# Refining a Three-Helix Minibinder Against a Streptomyces Protein

## The starting design

The target is a protein from Streptomyces, labelled a serine protease; the chain shown may be one domain of it. Residues of both proteins are numbered along the chains below.

Target sequence: MKTVGAGLTAAALLLLAGATPSAHADTGNWLMLSVSHGENTTAGTEDGTLLRCDPPGGGHPHAEEACAQLSQADGRITALPAEDALCPMIYAPVTAHAEGMWRDRPVTWTETFPNTCTLRAHTGALFALDGT

Starting binder: SRRRRLREYARRHLEAIERKAAEAGLTPEETEEIKRVVYDVYEEELSYDPDEPPEPDPENYGKKGEKEGEVEGLIDPEYDARNLVEAVKERRRR

The predicted pose of the binder on its target:
Amino acid sequence: MKTVGAGLTAAALLLLAGATPSAHADTGNWLMLSVSHGENTTAGTEDGTLLRCDPPGGGHPHAEEACAQLSQADGRITALPAEDALCPMIYAPVTAHAEGMWRDRPVTWTETFPNTCTLRAHTGALFALDGT
Amino acid sequence: SRRRRLREYARRHLEAIERKAAEAGLTPEETEEIKRVVYDVYEEELSYDPDEPPEPDPENYGKKGEKEGEVEGLIDPEYDARNLVEAVKERRRR
């Protein structure tokens, strides 16, 4: 397993041969979103939900609303309007993570909330990922 | 077990909401709204609690503070139910 390095050198050569710069337009407005139980993300196992905007899409169950809210905040998750919501005082923490691009600006955001109710109150439709 | 205690706590919480909502004259729709947000939080925590046997200890969701809220009432189901019901009543007037 430690000998995977030999494959890495071959992969580096392939990267030189296969580099194409034409994909930049497709990366403009997207976030990979995840919610983990507890106070930390489960890094490296991301089974996240893709949100695309302009047009809304990906795998997000509320993509249109999430994109509209995110656009109003200029892609800044910390600027999403917090709702005055009914939330119980139950400590059942969840950690939300977003990583991606907004108009070629990298976005990386992680925050822990006391429970899923407070997460949704602070992030609106963006982290409303239950939608099957 | 922790899972069993959490279920019991959730039941008490939801029952308190039902009583407080009825006392306050909330509509069935308003009552169900409150119960749903509370239920969803407990369901998320219950779905996480793995099959591994947890410590049989209420500390995990009231902190060692079942009595932690002795003055605060933070984790007291009756207190939180009252706060949620009052919040809905206040929202109704605004």

Every structure and every binding outcome described here was computed by models, not measured in a laboratory.

The starting binder is a 94-residue minibinder that lays three helices against the target. Helix 2 supplies the broadest surface. Its V38 and V41 pack on the target's P88, V41 also reaches I90 and N115, and Y42 touches I90. Further along the helix, E44 meets T116, E45 meets A92 and Y48 meets H37. Helix 1 adds H13, against I90. Helix 3 adds L84 and V88 near L86, and D80, whose side chain hydrogen-bonds to the backbone of M89. The target thus offers a largely nonpolar loop, L86 to A92, with more polar ground around H37 and T116.

Each step below edits the reference, meaning the best design so far.

## Step 1: V38Y and V41Y

Two helix 2 valines were changed to tyrosine, V38Y and V41Y. The edited design was a far poorer predicted binder, and the reference stayed as it was. In the reference, V38 packed on the target's P88, and V41 on P88, I90 and N115. With both tyrosines, the model gave no complex that could be trusted, so no new contacts can be read. Two much larger side chains probably crowded a surface that small valines had suited, though the pair cannot be separated.

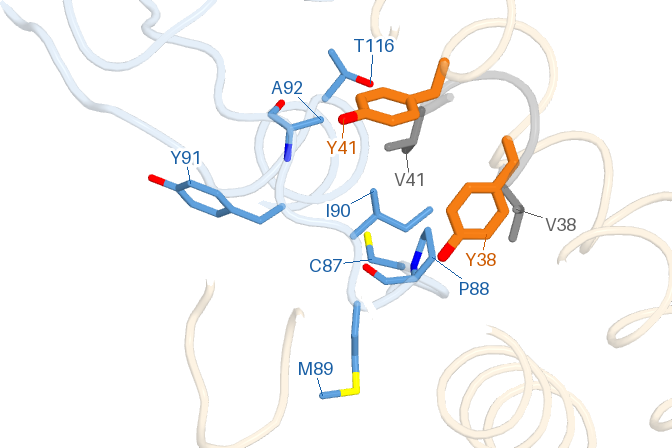
V38Y and V41Y laid onto the earlier pose, with old side chains in gray, new ones in orange and target residues, including P88 and I90, in blue. Dashes in these pictures mark polar contacts in a single prediction; only those that persist from model to model count as bonds in the text.

## Step 2: E44Y

On helix 2, E44 was changed to tyrosine. E44Y was predicted to stabilize the complex, and it became the new reference. The glutamate had packed only on the target's T116. The tyrosine kept that contact, added packing on V94 and gained a side-chain hydrogen bond to the backbone of V35. A likely reason is that an uncharged aromatic ring covers more of this mixed surface than a charged glutamate can.

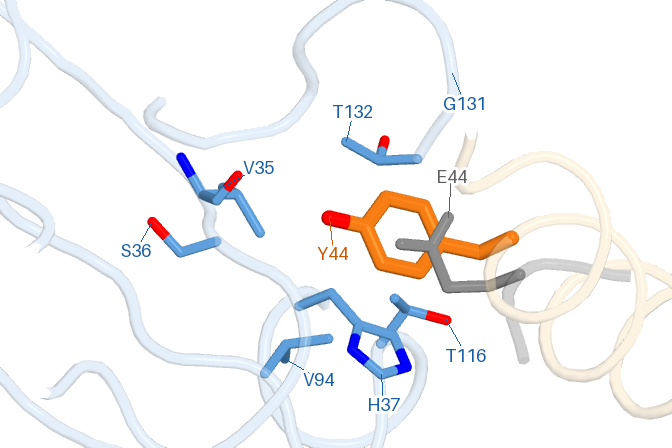
E44Y beside the target's V35, V94 and T116.

## Step 3: V37M and V38L

This step enlarged two neighboring helix 2 valines, V37M and V38L. The pair was predicted to be severely damaging, and the reference was kept. V37 had packed on the target's C117 and V38 on P88; the edited complex could not be modelled with confidence. Extra side-chain bulk may again have been the difficulty, but which edit mattered more is unknown.

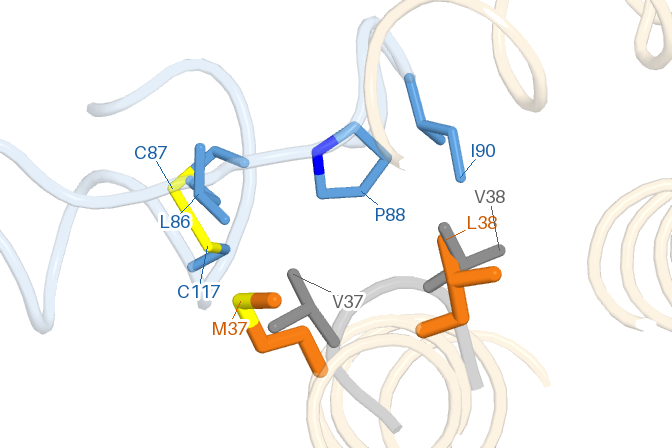
V37M and V38L near the target's P88 and C117.

## Step 4: H13I, D80F and A87W

One edit fell on helix 1, H13I, and two on helix 3, D80F and A87W. Together they scored far below the reference, which was retained. H13 had packed on the target's I90, while D80 had packed on P88 and M89 and hydrogen-bonded to the M89 backbone. A87 had only grazed L86. No reliable pose emerged for the triple edit. Phenylalanine has no polar side-chain group with which to replace the aspartate's hydrogen bond, a plausible contributor among three entangled changes.

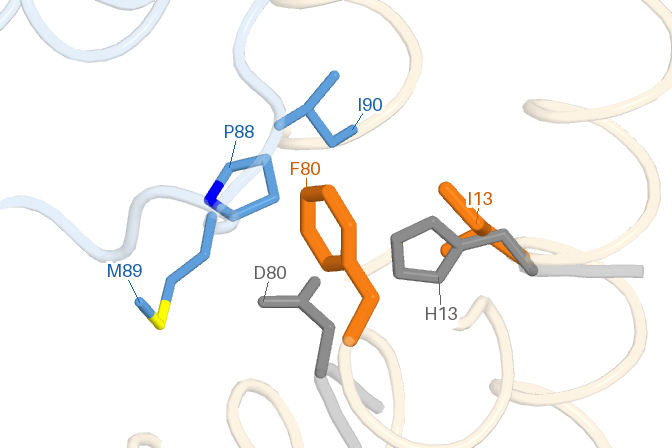
H13I and D80F laid onto the earlier pose, near the target's P88, M89 and I90.

## Step 5: H13Y, Y48T and I75W

Here H13 on helix 1 became tyrosine, Y48 on helix 2 became threonine, and I75 in a loop became tryptophan. The combination was predicted to bind much worse, so the reference did not change. Before the edits, H13 packed on the target's I90, Y48 on H37 and I75 on M89. Afterward the model was unsure how the partners met. Threonine is much smaller than tyrosine and could have left H37 less covered, but the other two edits may be equally responsible.

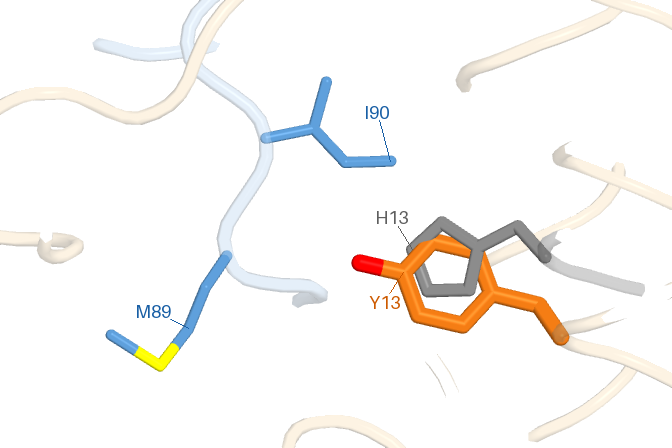
H13Y near the target's M89 and I90.

## Step 6: R91V

Near the end of helix 3, R91 was changed to valine. R91V was a poorer predicted binder, and the reference carried on. The arginine had made only marginal contact with the target's L86, and the valine made none that lasted. Nearby, L84 gained packing on L86 while V88 lost it. These small exchanges do not clearly explain the result.

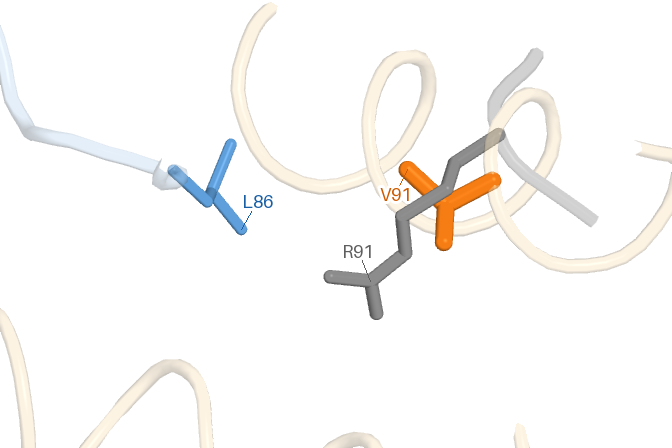
R91V near the target's L86.

## Step 7: V38I

V38 was edited again, this time alone and by a single added carbon: V38I. Even so, it was predicted to destabilize the complex, and valine remained in the reference. Both side chains packed on the target's P88, and L84 even gained a contact with L86. The contact list therefore does not show the cause. Tight space around position 38 is a reasonable inference, since it would also fit the larger replacements in Steps 1 and 3.

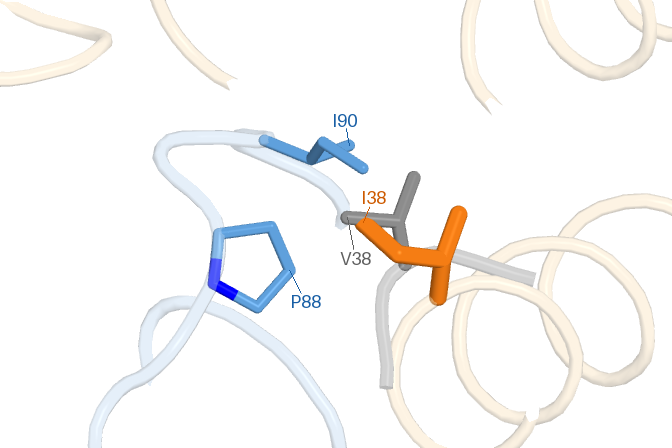
V38I near the target's P88 and I90.

## Step 8: D40V and V88A

D40V on helix 2 was combined with V88A on helix 3. The pair scored below the reference and was not carried forward. Position 40 lay at the margin of the target's T116 with either residue. At position 88, valine had packed on L86, whereas the alanine hardly reached it. Elsewhere, L74 gained packing on I90. The smaller nonpolar surface of alanine may account for part of the loss, but D40V cannot be excluded.

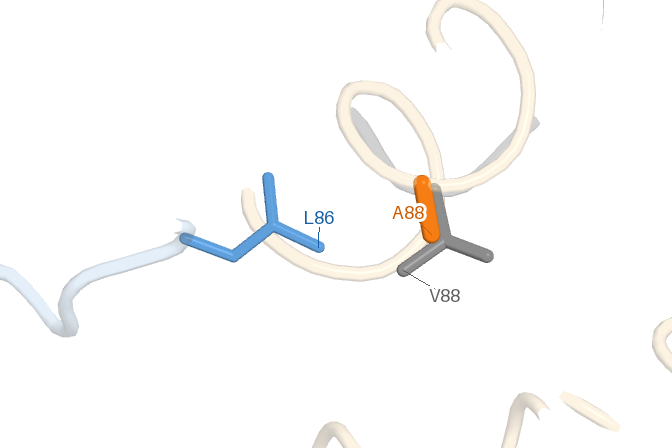
V88A near the target's L86.

## Step 9: D80W and L84V

Two helix 3 residues were edited, D80W and L84V. The result was a far poorer predicted binder, and the reference stood. D80 had packed on the target's P88 and M89 and hydrogen-bonded to the M89 backbone; L84 had packed on P88. No dependable complex was predicted after the change. As with phenylalanine in Step 4, a large aromatic replaced a compact, charged hydrogen-bonding residue, though here too another edit came with it.

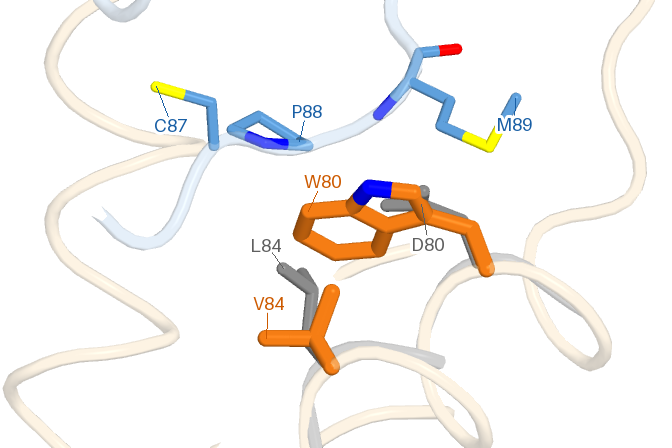
D80W and L84V laid onto the earlier pose, near the target's C87, P88 and M89.

## Step 10: E72D and N83R

E72D, in strand 2, shortened an acidic side chain, and N83R, on helix 3, introduced a long, positively charged one. Together they were predicted to be advantageous, and both entered the reference. Position 72 had no steady target contact before or after. N83 had only brushed the target's M89, whereas R83 packed on it and hydrogen-bonded through its side chain to the backbone of C87. L84 also gained packing on L86. The arginine's reach and polarity offer the likelier explanation, but E72D was not tested alone.

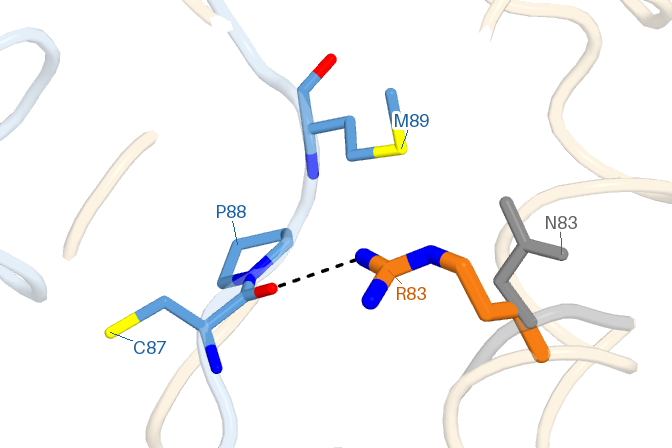
N83R near the target's C87, P88 and M89.

## Step 11: E66R, D72V and L74V

The loop edit E66R joined two strand 2 edits, D72V and L74V. The trio was predicted to bind better than the reference and replaced it. R66 had no steady target contact, like E66 before it. V72 newly packed on the target's A92 and V74 on I90, while V41 lost a contact with C117 and Y61 one with P114. Nonpolar valines suit these nonpolar neighbors, which may have helped, but the gain belongs to the set.

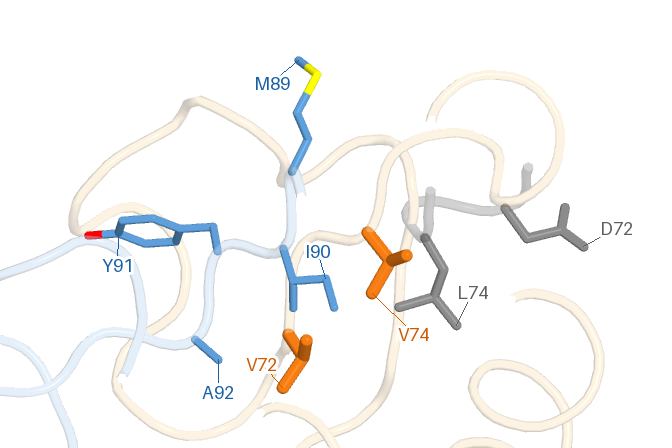
D72V and L74V, with the old binder laid onto the new pose, near the target's I90 and A92.

## Step 12: G73F

In strand 2, G73 was changed to phenylalanine. G73F was predicted to be tolerated, with essentially no change in binding, and the reference kept its glycine. The backbone hydrogen bond between position 73 and the target's Y91 survived, and the new ring also packed on Y91. Aromatic contact is chemically sensible here, yet it brought no clear predicted gain.

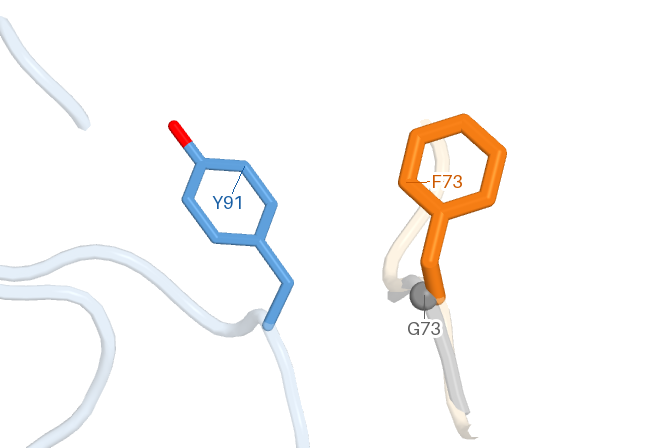
G73F beside the target's Y91.

## Step 13: Y61E and V72D

Y61E, in a loop, was paired with V72D, in strand 2. The outcome was about level with the reference, which was left unaltered. Y61 had packed on the target's M89, I90 and Y91, and V72 on A92; neither replacement kept a steady contact. The binder's pose also shifted, which may have compensated for the losses. These contacts therefore look less essential than their number suggests.

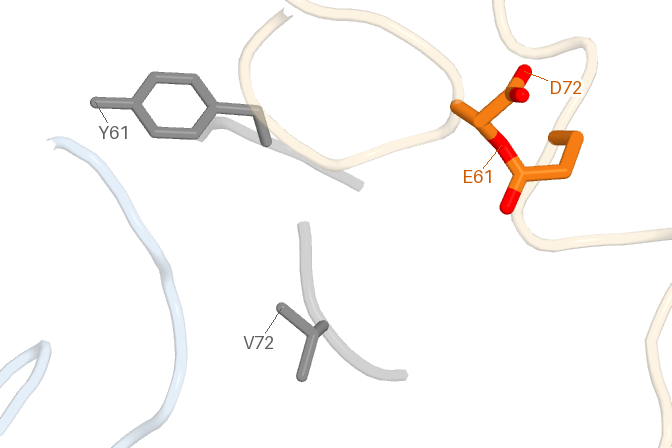
Y61E and V72D, with the old binder laid onto the new pose and no target residue close enough to be drawn.

## Step 14: Y44E

Y44E returned helix 2 position 44 to its original glutamate. It was predicted to destabilize the complex, so the tyrosine stayed. Y44 had packed on the target's H37, V94 and T116. The glutamate hydrogen-bonded to H37 and still packed on H37 and T116, but lost V94. The tyrosine's broader aromatic surface probably outweighed that polar contact, in agreement with Step 2.

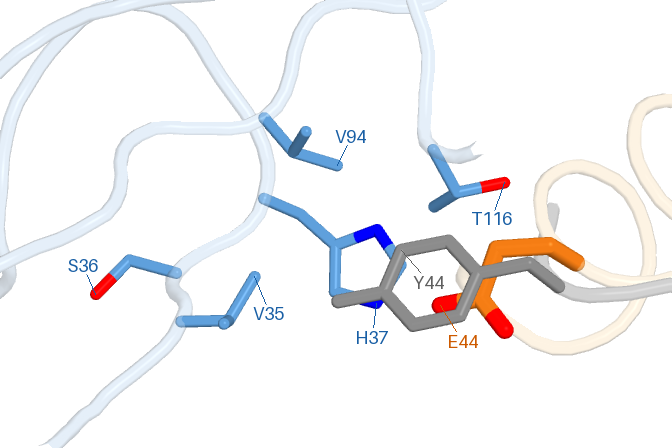
Y44E near the target's H37, V94 and T116.

## Step 15: A10Q, P28E and G73F

G73F came back alongside A10Q on helix 1 and P28E on helix 2. The three edits were predicted to be neutral overall, and the reference was unchanged. Positions 10 and 28 had no steady target contact in either version. F73 again kept the backbone hydrogen bond to the target's Y91 and packed on its ring. The pose shifted and A87 gained packing on L86, without a clear net benefit.

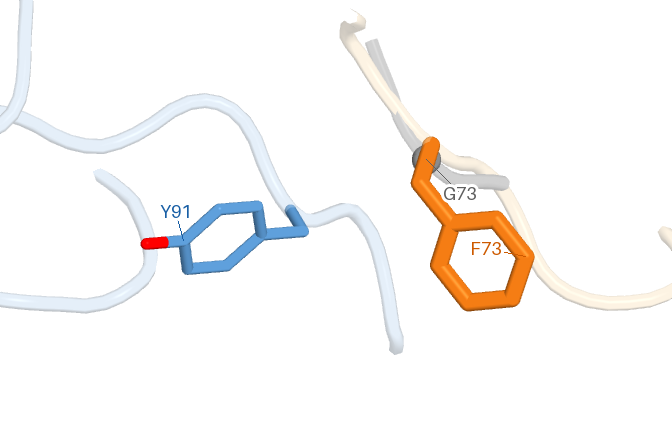
G73F beside the target's Y91, from the variant that also carries A10Q and P28E.

## Step 16: E45H

On helix 2, E45 was changed to histidine. E45H was a poorer predicted binder, and the glutamate was kept. Both residues packed on the target's A92, so the contacts do not explain the drop. Loss of the glutamate's negative charge is one possibility.

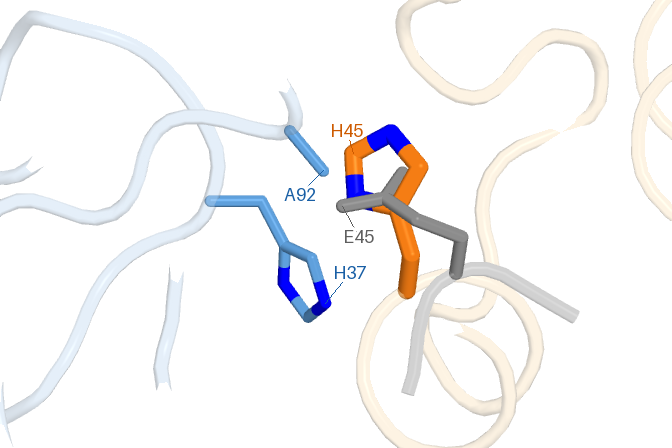
E45H near the target's H37 and A92.

## The final design

The best design was the reference set in Step 11. It carries E44Y, E66R, E72V, N83R and L74V relative to the start, and is predicted to bind far better than the starting design.

Final binder: SRRRRLREYARRHLEAIERKAAEAGLTPEETEEIKRVVYDVYEYELSYDPDEPPEPDPENYGKKGRKEGEVVGVIDPEYDARRLVEAVKERRRR

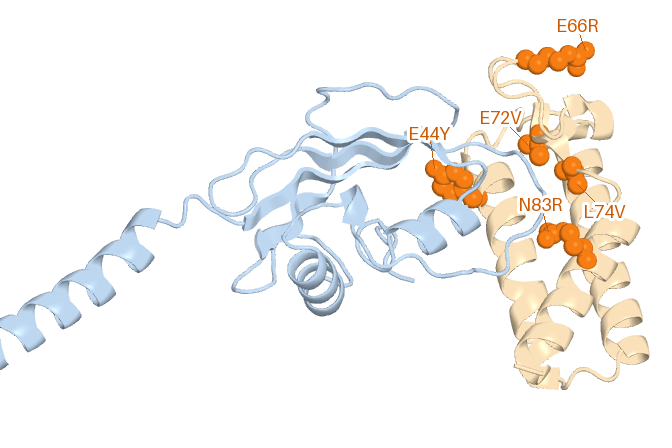
The whole final complex, with the target in pale blue, the binder in pale orange and the side chains that differ from the start as orange spheres.

## What this target wants from a binder

The predictions favor a compact, nonpolar helix 2 against the target's P88 and I90. Position 38 should stay valine: even isoleucine was predicted to be worse. V37 and V41 are best left small as well, although their larger replacements were tested only in pairs. Position 44 has the clearest lesson, with tyrosine favored over glutamate in two different backgrounds, near H37, V94 and T116. E45 is better kept than changed to histidine.

On helix 3, the predictions favor keeping D80, which can hydrogen-bond to the M89 backbone, and avoiding large aromatics there, with the caution that both were tested alongside other edits. Arginine at 83 looks useful for reaching the C87 backbone, and R91 is worth keeping even though its contacts do not say why. L84 and V88 supply nonpolar packing near L86 and P88, but their own edits were never isolated.

Strand 2 is more forgiving. Valines at 72 and 74 arrived with a predicted gain, yet losing V72 together with Y61 cost little. Position 73 accepts glycine or phenylalanine while its backbone bonds to Y91. H13, Y48 and I75 are prudent to retain, since the combined edit that replaced all three was predicted to be severely damaging.